The target was a CheW-like domain-containing protein from Sphingomonas.

Target sequence: MNGTLNLVAHLGGCGLLIEATRVDSVVDVDTLVPVPGVSPAVLGLAAMRSRVATVIDARRLLGLPAAAAATATGRAVVTAVDGHLYAIAVDTLEDVARFEIEPVPPGMSAVSQVVCGVAEGEGETLLALDIDRLIAAVDGHVNVKLTPADPCRGGQNNG

Starting binder sequence: SKIVKISFEAEEDGKTYYNDLYATEDGKLIPKLEQYDENGEEVPIESLYMLKQVAEKAAEYFNQ

The two are predicted to dock like this:
Amino acid sequence: MNGTLNLVAHLGGCGLLIEATRVDSVVDVDTLVPVPGVSPAVLGLAAMRSRVATVIDARRLLGLPAAAAATATGRAVVTAVDGHLYAIAVDTLEDVARFEIEPVPPGMSAVSQVVCGVAEGEGETLLALDIDRLIAAVDGHVNVKLTPADPCRGGQNNG
Amino acid sequence: SKIVKISFEAEEDGKTYYNDLYATEDGKLIPKLEQYDENGEEVPIESLYMLKQVAEKAAEYFNQ
Repeated sequence: MNGTLNLVAHLGGCGLLIEATRVDSVVDVDTLVPVPGVSPAVLGLAAMRSRVATVIDARRLLGLPAAAAATATGRAVVTAVDGHLYAIAVDTLEDVARFEIEPVPPGMSAVSQVVCGVAEGEGETLLALDIDRLIAAVDGHVNVKLTPADPCRGGQNNG
Repeated sequence: SKIVKISFEAEEDGKTYYNDLYATEDGKLIPKLEQYDENGEEVPIESLYMLKQVAEKAAEYFNQ
């Protein structure tokens, strides 16, 4: 029973790991209140019964292509940082599983601002998100130059 | 359901902002959020700090 327990998600073809202890809940965002002026990574607000979360699109922070506008709603992982809820939009979710997280390789340092490690899963490299770094990157970026690399797509080189 | 307007104040950098959020009576958000400055002019929300305040105030309303 080695490794840490992580929720597996995919975003833009990239496999992601979110430490299970940081997952508040999983939701479907059906209605988004758009708030476009804060950051490219902030889509807006969503209500979840008695709670409100800021909806985050992590694609640009991971160096992934922008989503089509029609994918602004859907599956999200809810996490709390400093008493505030964030809903991290994802394309798909899988089960929670244990992974041995390795340090980010030197060739993937461009994503290290929001990724704290990597793991292997069924022929793909999975990126372990650092939730605190992710939210700090959103908070600090109004005109941020995002990382250009896409380490999760293997050898695919498209813009 | 009828649409209700939920109005609240927030502060950033010593300035007061007025925020209007809209919901149905049964608590579903309408995709509309307006912010006004002290002069009554509509201004965008441009900081995560302000957005967090709006989220907190909205959550307080839903917990009444």

All structures and outcomes described here were computed rather than measured, and may not reflect real binding.

## Design 1: position 56

As a result of Glu56Gly, predicted affinity was essentially neither gained nor lost. Glu56, in the binder's helix, had rested against His84 of the target and formed a hydrogen bond with it, whereas glycine made no lasting contact. That interaction therefore appeared dispensable. The starting sequence remained the working design.

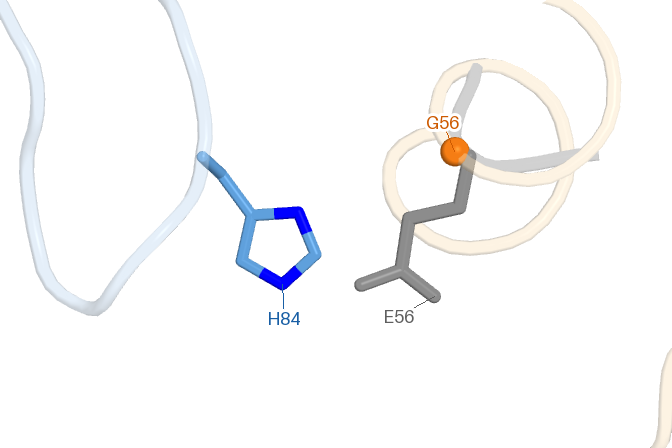
Glu56Gly beside target His84, with the old side chain in gray, the new residue in orange and target residues in blue. In every panel, a dashed line is a polar contact in that particular model; the text counts only contacts that most of the models share.

## Design 2: position 55

Ala55Phe rendered the binder far less sticky toward the target in the model. The methyl group of this helical alanine had lain against Val52, on a target strand, and with phenylalanine the binder could no longer be placed reliably. Although both residues are hydrophobic, there was probably no room for a ring. The mutation was discarded.

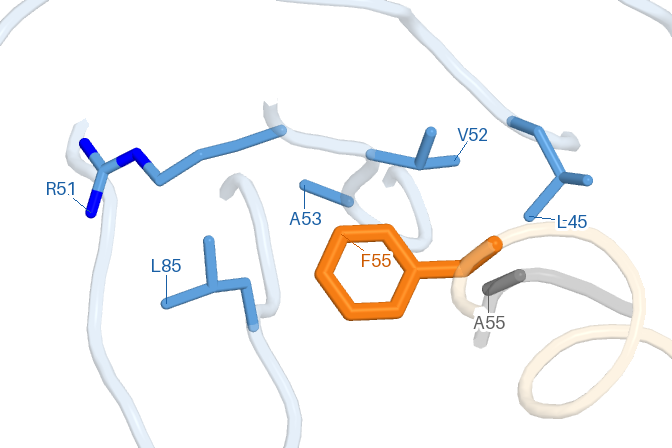
Ala55Phe laid onto the earlier pose, near target Leu45, Val52 and Leu85.

## Design 3: positions 48 and 56

What Leu48Arg/Glu56Thr did to predicted binding was weaken it greatly. Binder Leu48, early in the helix, had contacted target Tyr86 and Asp139, but the variant yielded no credible complex. Since position 56 had already tolerated losing its side chain, arginine was the likelier cause, perhaps because the site needed a compact nonpolar group despite the nearby aspartate. Threonine, a poor helix former, may also have contributed. Neither was kept.

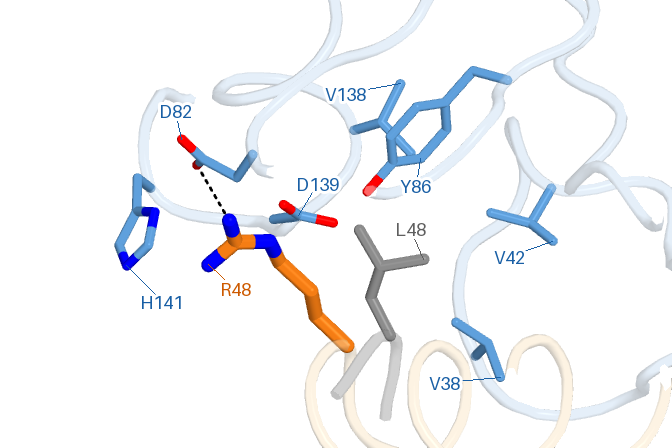
Leu48Arg among target Val38, Tyr86, Val138 and Asp139.

## Design 4: positions 29 and 57

Leu29Lys/Lys57Glu seemed to enhance modelled affinity. In a binder loop, Leu29 had lain against target Val33 and Ala47, while Lys29 only grazed Thr31 and Ala47. The neighbouring binder residue, Ile30, took up contacts with target Val33, Ala47 and Val52, although binder Leu51 lost touch with target Val38. Helix position 57 had no persistent target contact with either charge.

The loop may have settled so that isoleucine covered the hydrophobic patch, but the two mutations could not be credited separately. Both were carried into the new working design.

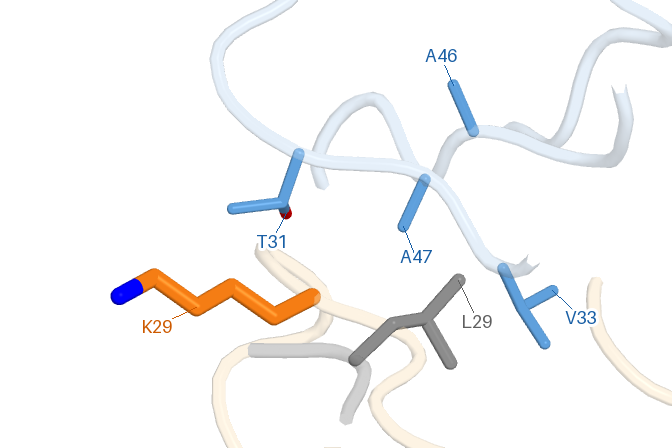
Leu29Lys near target Thr31, Val33 and Ala47.

## Design 5: position 46

Glu46Gln in the binder was expected to leave affinity about intact. Both side chains at this loop position only brushed target Gly37 and Val38, which offer no charged partner, so the negative charge probably mattered little. Elsewhere, binder Leu48 gained contact with target Tyr86 and binder Leu33 lost contact with target Val33. The working design retained Glu46.

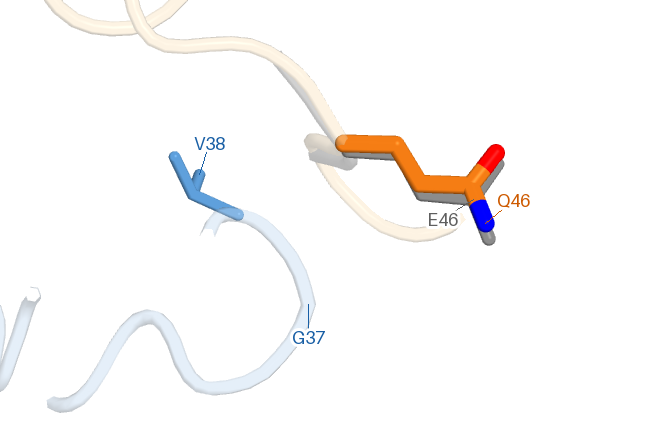
Glu46Gln beside target Gly37 and Val38.

## Design 6: positions 31 and 51

With Pro31Ile/Leu51Phe, much of the predicted affinity was lost. Binder Leu51 had reached from the helix to target Val35 and Leu45, whereas Pro31, in a loop, had only skimmed target Val33. The variant's position on the target was uncertain. A rigid ring may have fitted poorly among the aliphatic residues, or removing proline may have loosened the loop. The pair was rejected.

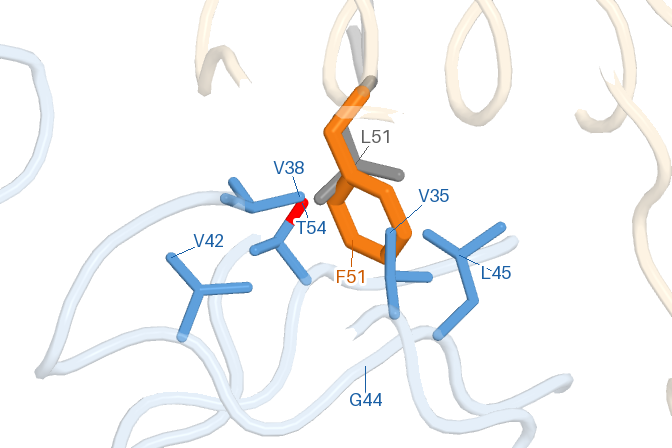
Leu51Phe among target Val35, Val38, Val42 and Leu45.

## Design 7: positions 51 and 55

Leu51Glu/Ala55Val made the modelled binder much less sticky, and no dependable complex emerged. The mutations lay a helical turn apart, where leucine had met target Val35 and Leu45 and alanine had met target Val52. Burying a carboxylate against hydrocarbon is costly, and a branched valine could have crowded the space that alanine had occupied. Either might have sufficed, and neither was adopted.

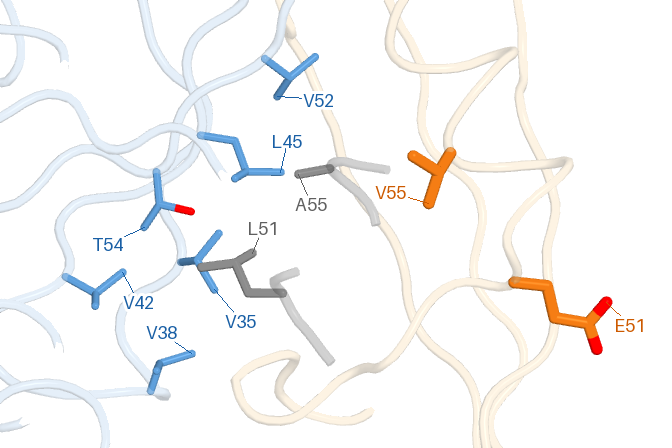
Leu51Glu/Ala55Val laid onto the earlier pose, near target Val35, Leu45 and Val52.

## Design 8: position 55

The computed effect of Ala55Met was to weaken binding severely. Alanine's contact with target Val52 gave way to a complex with no well-defined arrangement. Methionine is flexible and favourable in helices, so its sharing the fate of phenylalanine suggested that volume, more than ring shape, was the obstacle. Ala55 was retained.

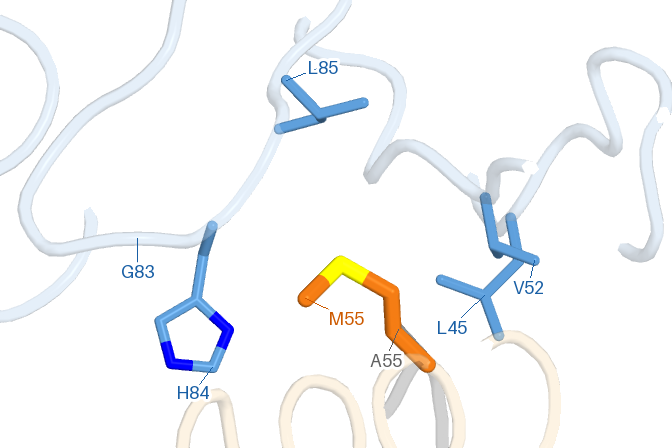
Ala55Met laid onto the earlier pose, near target Leu45, Val52 and His84.

## Design 9: positions 47 and 58

Ser47Pro/Ala58Leu appeared to diminish predicted affinity sharply. Binder Ser47, just before the helix, had lightly touched target Val38, and Ala58, within the helix, had lightly touched target Val52. These marginal contacts did not explain why the variant could not be positioned reliably. Proline might have distorted the entry to the helix, or leucine might have been too large, and this design could not distinguish the two. It was set aside.

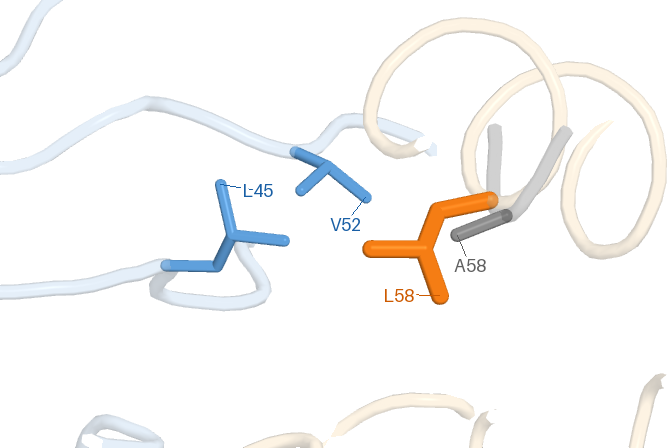
Ala58Leu laid onto the earlier pose, beside target Leu45 and Val52.

## Design 10: positions 28 and 51

Lys28Ser/Leu51Lys was expected to lower affinity greatly, and the model found no convincing complex. Lys28, in a binder loop, had formed a salt bridge with target Asp30 at the start, but in the working design it merely grazed target Ala47. The more plausible cause was thus the charge placed where Leu51 had met target Val35 and Leu45, although it was not isolated. Both mutations were dropped.

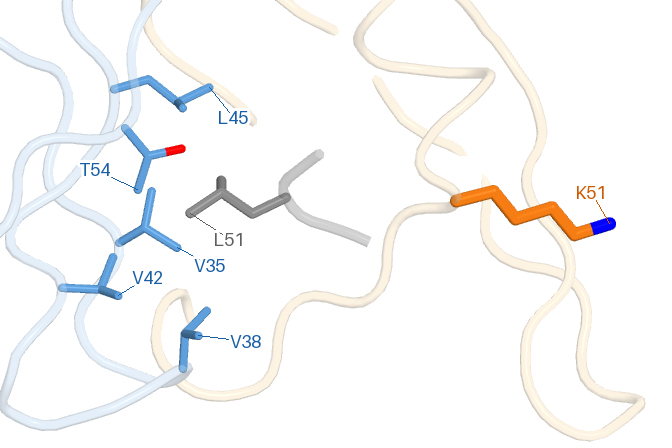
Leu51Lys laid onto the earlier pose, among target Val35, Val38 and Leu45.

## Design 11: positions 33 and 52

As a result of Leu33Ala/Lys52Leu, predicted affinity fell steeply. Leu33, on the binder's third strand, had contacted target Val33, and Lys52, in the helix, had lain along target His84. No trustworthy placement remained. Alanine may have left a hydrophobic gap, while leucine lacked the reach and polar tip of lysine. Their shares were unresolved, and the working design was unchanged.

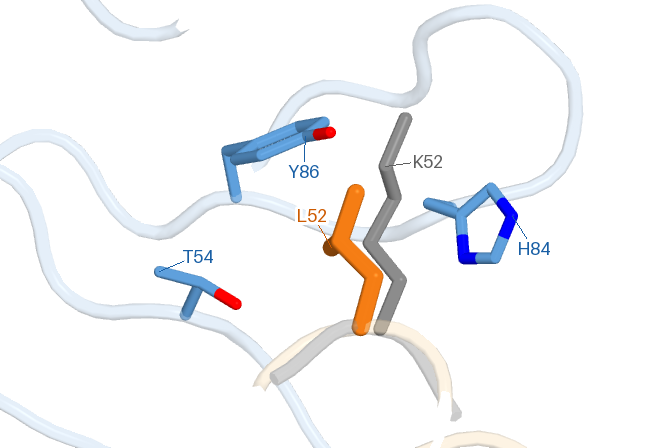
Lys52Leu laid onto the earlier pose, near target Thr54, His84 and Tyr86.

## Design 12: positions 48 and 63

Leu48Ile/Asn63Arg left the binder far less sticky in the prediction. Ile48 kept leucine's contact with target Asp139 and added Val38, and binder Lys52 gained a hydrogen bond to target Tyr86. At the far end of the helix, however, Asn63 had been hydrogen-bonded to the backbone of target Ser50, and arginine found no steady partner. Losing this short polar link may have been costly. The pair was not retained.

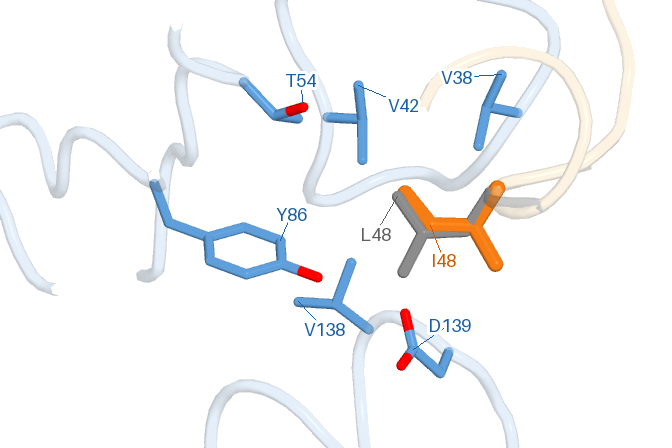
Leu48Ile among target Val38, Tyr86, Val138 and Asp139.

## Design 13: position 48

What Leu48Ile alone did to modelled binding was weaken it. Isoleucine again contacted target Val38 and Asp139, and binder Lys52 again bonded to target Tyr86, so the contacts did not account for the decline. Branching close to the backbone may have suited the helix less well. The loss was smaller than in the preceding design, implying that Asn63Arg had carried its own penalty. Leu48 was kept.

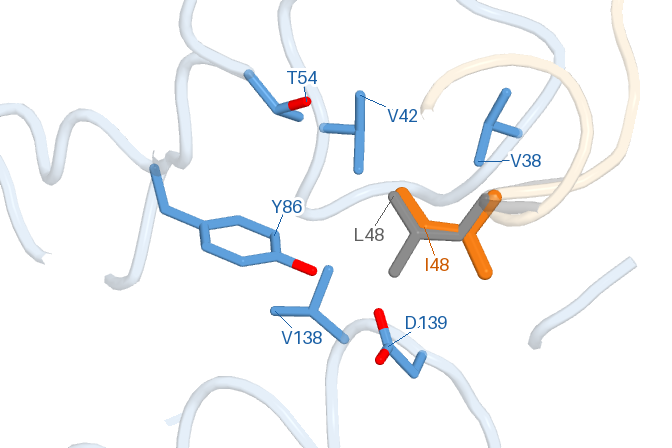
Leu48Ile as a single mutation, near target Val38, Tyr86 and Asp139.

## Design 14: position 45

Ile45Leu seemed to diminish computed affinity markedly. In the loop preceding the helix, isoleucine had rested on target Val35, whereas leucine only skirted Gly37 and Val38. Binder Glu46 and Leu48 gained contacts with target Gly37 and Val38, respectively, but binder Val54 lost target Leu45. Since the two side chains are isomers, shape was probably what mattered, with the substitution shifting how the helix sat. The mutation was rejected.

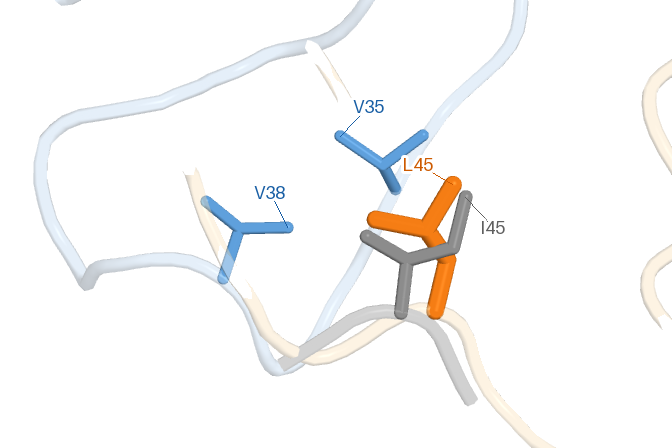
Ile45Leu beside target Val35 and Val38.

## Design 15: position 45

Ile45Trp was expected to lower affinity drastically. Isoleucine's contact with target Val35 was not replaced by any reliable binding arrangement. Together with the leucine variant, this suggested that hydrophobicity was insufficient here and that the loop depended on the particular shape of isoleucine, which stayed in the working design.

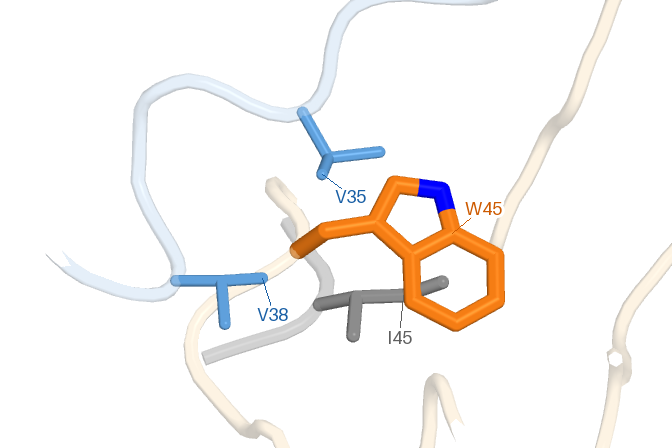
Ile45Trp beside target Val35 and Val38.

## Design 16: position 55

With Ala55Val alone, predicted affinity was again largely lost, and the binder had no clear position on the target. Valine was therefore enough to reproduce the result of Design 7, leaving the effect of Leu51Glu undetermined. Phenylalanine, methionine and valine had all been unfavourable opposite target Val52, suggesting that the helix approached too closely for anything larger than alanine. The mutation was discarded.

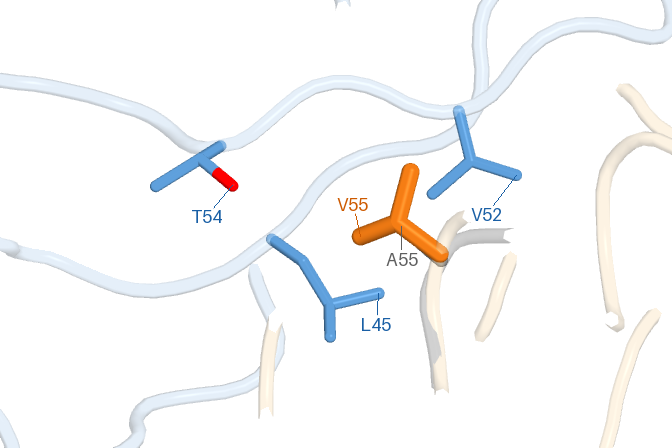
Ala55Val near target Leu45, Val52 and Thr54.

## Design 17: positions 28 and 58

Lys28Arg/Ala58Leu rendered the binder stickier in the model. Lys28 had grazed target Ala47, while Arg28 lay near target Arg49, a pairing of like charges that did not obviously explain a gain. Leu58 lightly touched target Leu45 as well as the Val52 that alanine had reached. Binder Leu48 and Leu51 both gained target Val38, and contact with target Leu45 passed from binder Val54 to Ala55.

The helix may have seated more snugly, though neither mutation was isolated. The tolerance of Leu58 also pointed to Ser47Pro as the likelier problem in Design 9. This variant became the working design.

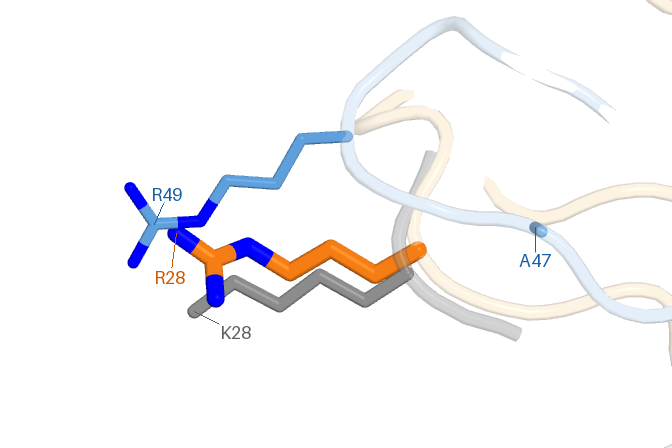
Lys28Arg near target Ala47 and Arg49.

## Design 18: positions 33 and 51

The predicted effect of Leu33Glu/Leu51Tyr was to weaken binding greatly, leaving no credible complex. Binder Leu33 had met target Val33, and binder Leu51 had nestled among target Val35, Val38 and Leu45. A charge at the first site and a bulky, hydroxyl-bearing ring at the second both seemed ill matched to these aliphatic surfaces, but their effects could not be separated. Both leucines were retained.

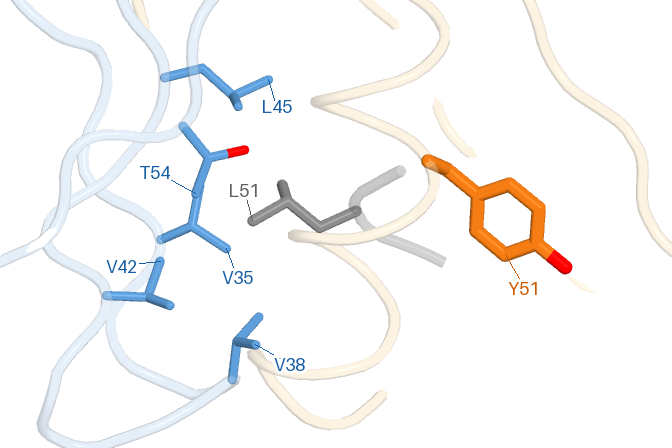
Leu51Tyr laid onto the earlier pose, among target Val35, Val38 and Leu45.

## Design 19: position 58

Leu58Tyr seemed to enhance predicted affinity. Where leucine had only brushed target Leu45 and Val52, tyrosine lay against Ala47, Arg49, Ser50, Arg51 and Val52 and formed a hydrogen bond with the backbone of Arg49. Its ring probably filled space that leucine had left open, with the hydroxyl securing it to the target loop. This evidently outweighed the loss of contacts from binder Leu33, Ile45 and Ala55 to target Val33, Val35 and Leu45, respectively. The mutation was carried forward.

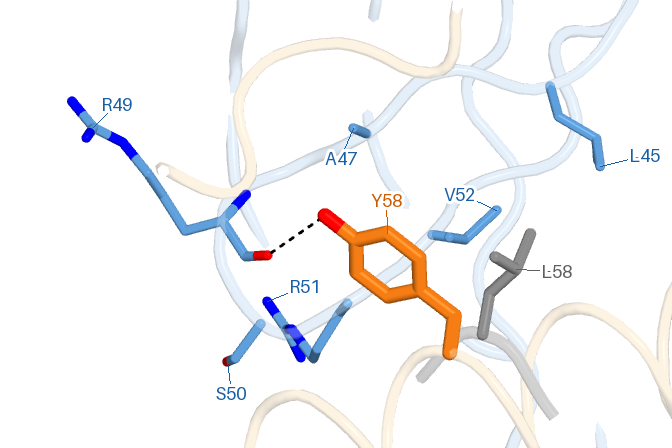
Leu58Tyr with target Leu45, Ala47, Arg49, Ser50, Arg51 and Val52.

## The final design and the target's preferences

Design 19 was the best overall. It differed from the start by Lys28Arg/Leu29Lys/Lys57Glu/Ala58Tyr, had a confidently modelled interface and was predicted to bind far better.

Final binder sequence: SKIVKISFEAEEDGKTYYNDLYATEDGRKIPKLEQYDENGEEVPIESLYMLKQVAEEYAEYFNQ

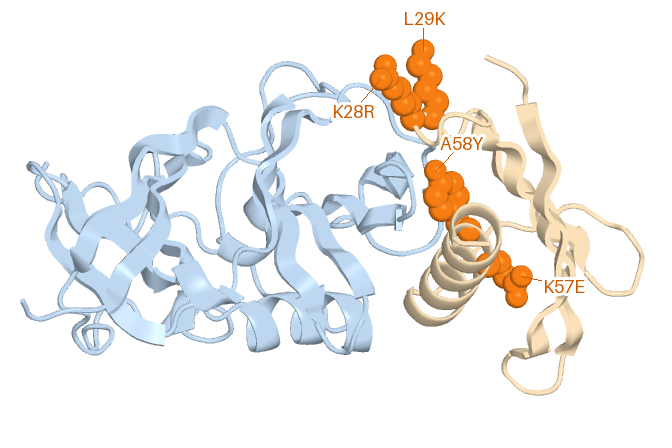
The whole final complex, with the target in pale blue, the binder in pale orange and side chains differing from the start as orange spheres.

The predictions favoured a helix laid along a largely hydrophobic target surface, with side chains matched closely in size. Near its beginning, leucine was preferred at binder position 48, against target Val38, Val138 and Asp139, and at position 51, against target Val35, Val38 and Leu45. Binder Lys52 lay along target His84, and binder Val54 met target Leu45. Further on, position 55 favoured a small alanine, whereas position 58 rewarded a tyrosine that combined broad contact with a backbone hydrogen bond.

The target's Arg49–Ser50 loop offered further backbone hydrogen bonds, to binder Gly27 and Asn63, with binder Arg28 and Phe62 resting alongside. Hydrophobic Ile30 covered target Val33 and Ala47. Isoleucine was also preferred at binder position 45, although its contact with target Val35 did not persist in the final model.

The predictions argued most directly against enlarging binder Ala55 and against exchanging leucine and isoleucine at positions 45 and 48. On the weaker evidence of paired mutations, they also disfavoured charged or aromatic residues at 51, arginine at 48 or 63, proline at 47, and replacing Leu33 or Lys52. Positions 46 and 56 tolerated the substitutions tried singly, so the modelled affinity appeared to depend less on these acidic side chains than on close hydrophobic fit and hydrogen bonds to the target backbone.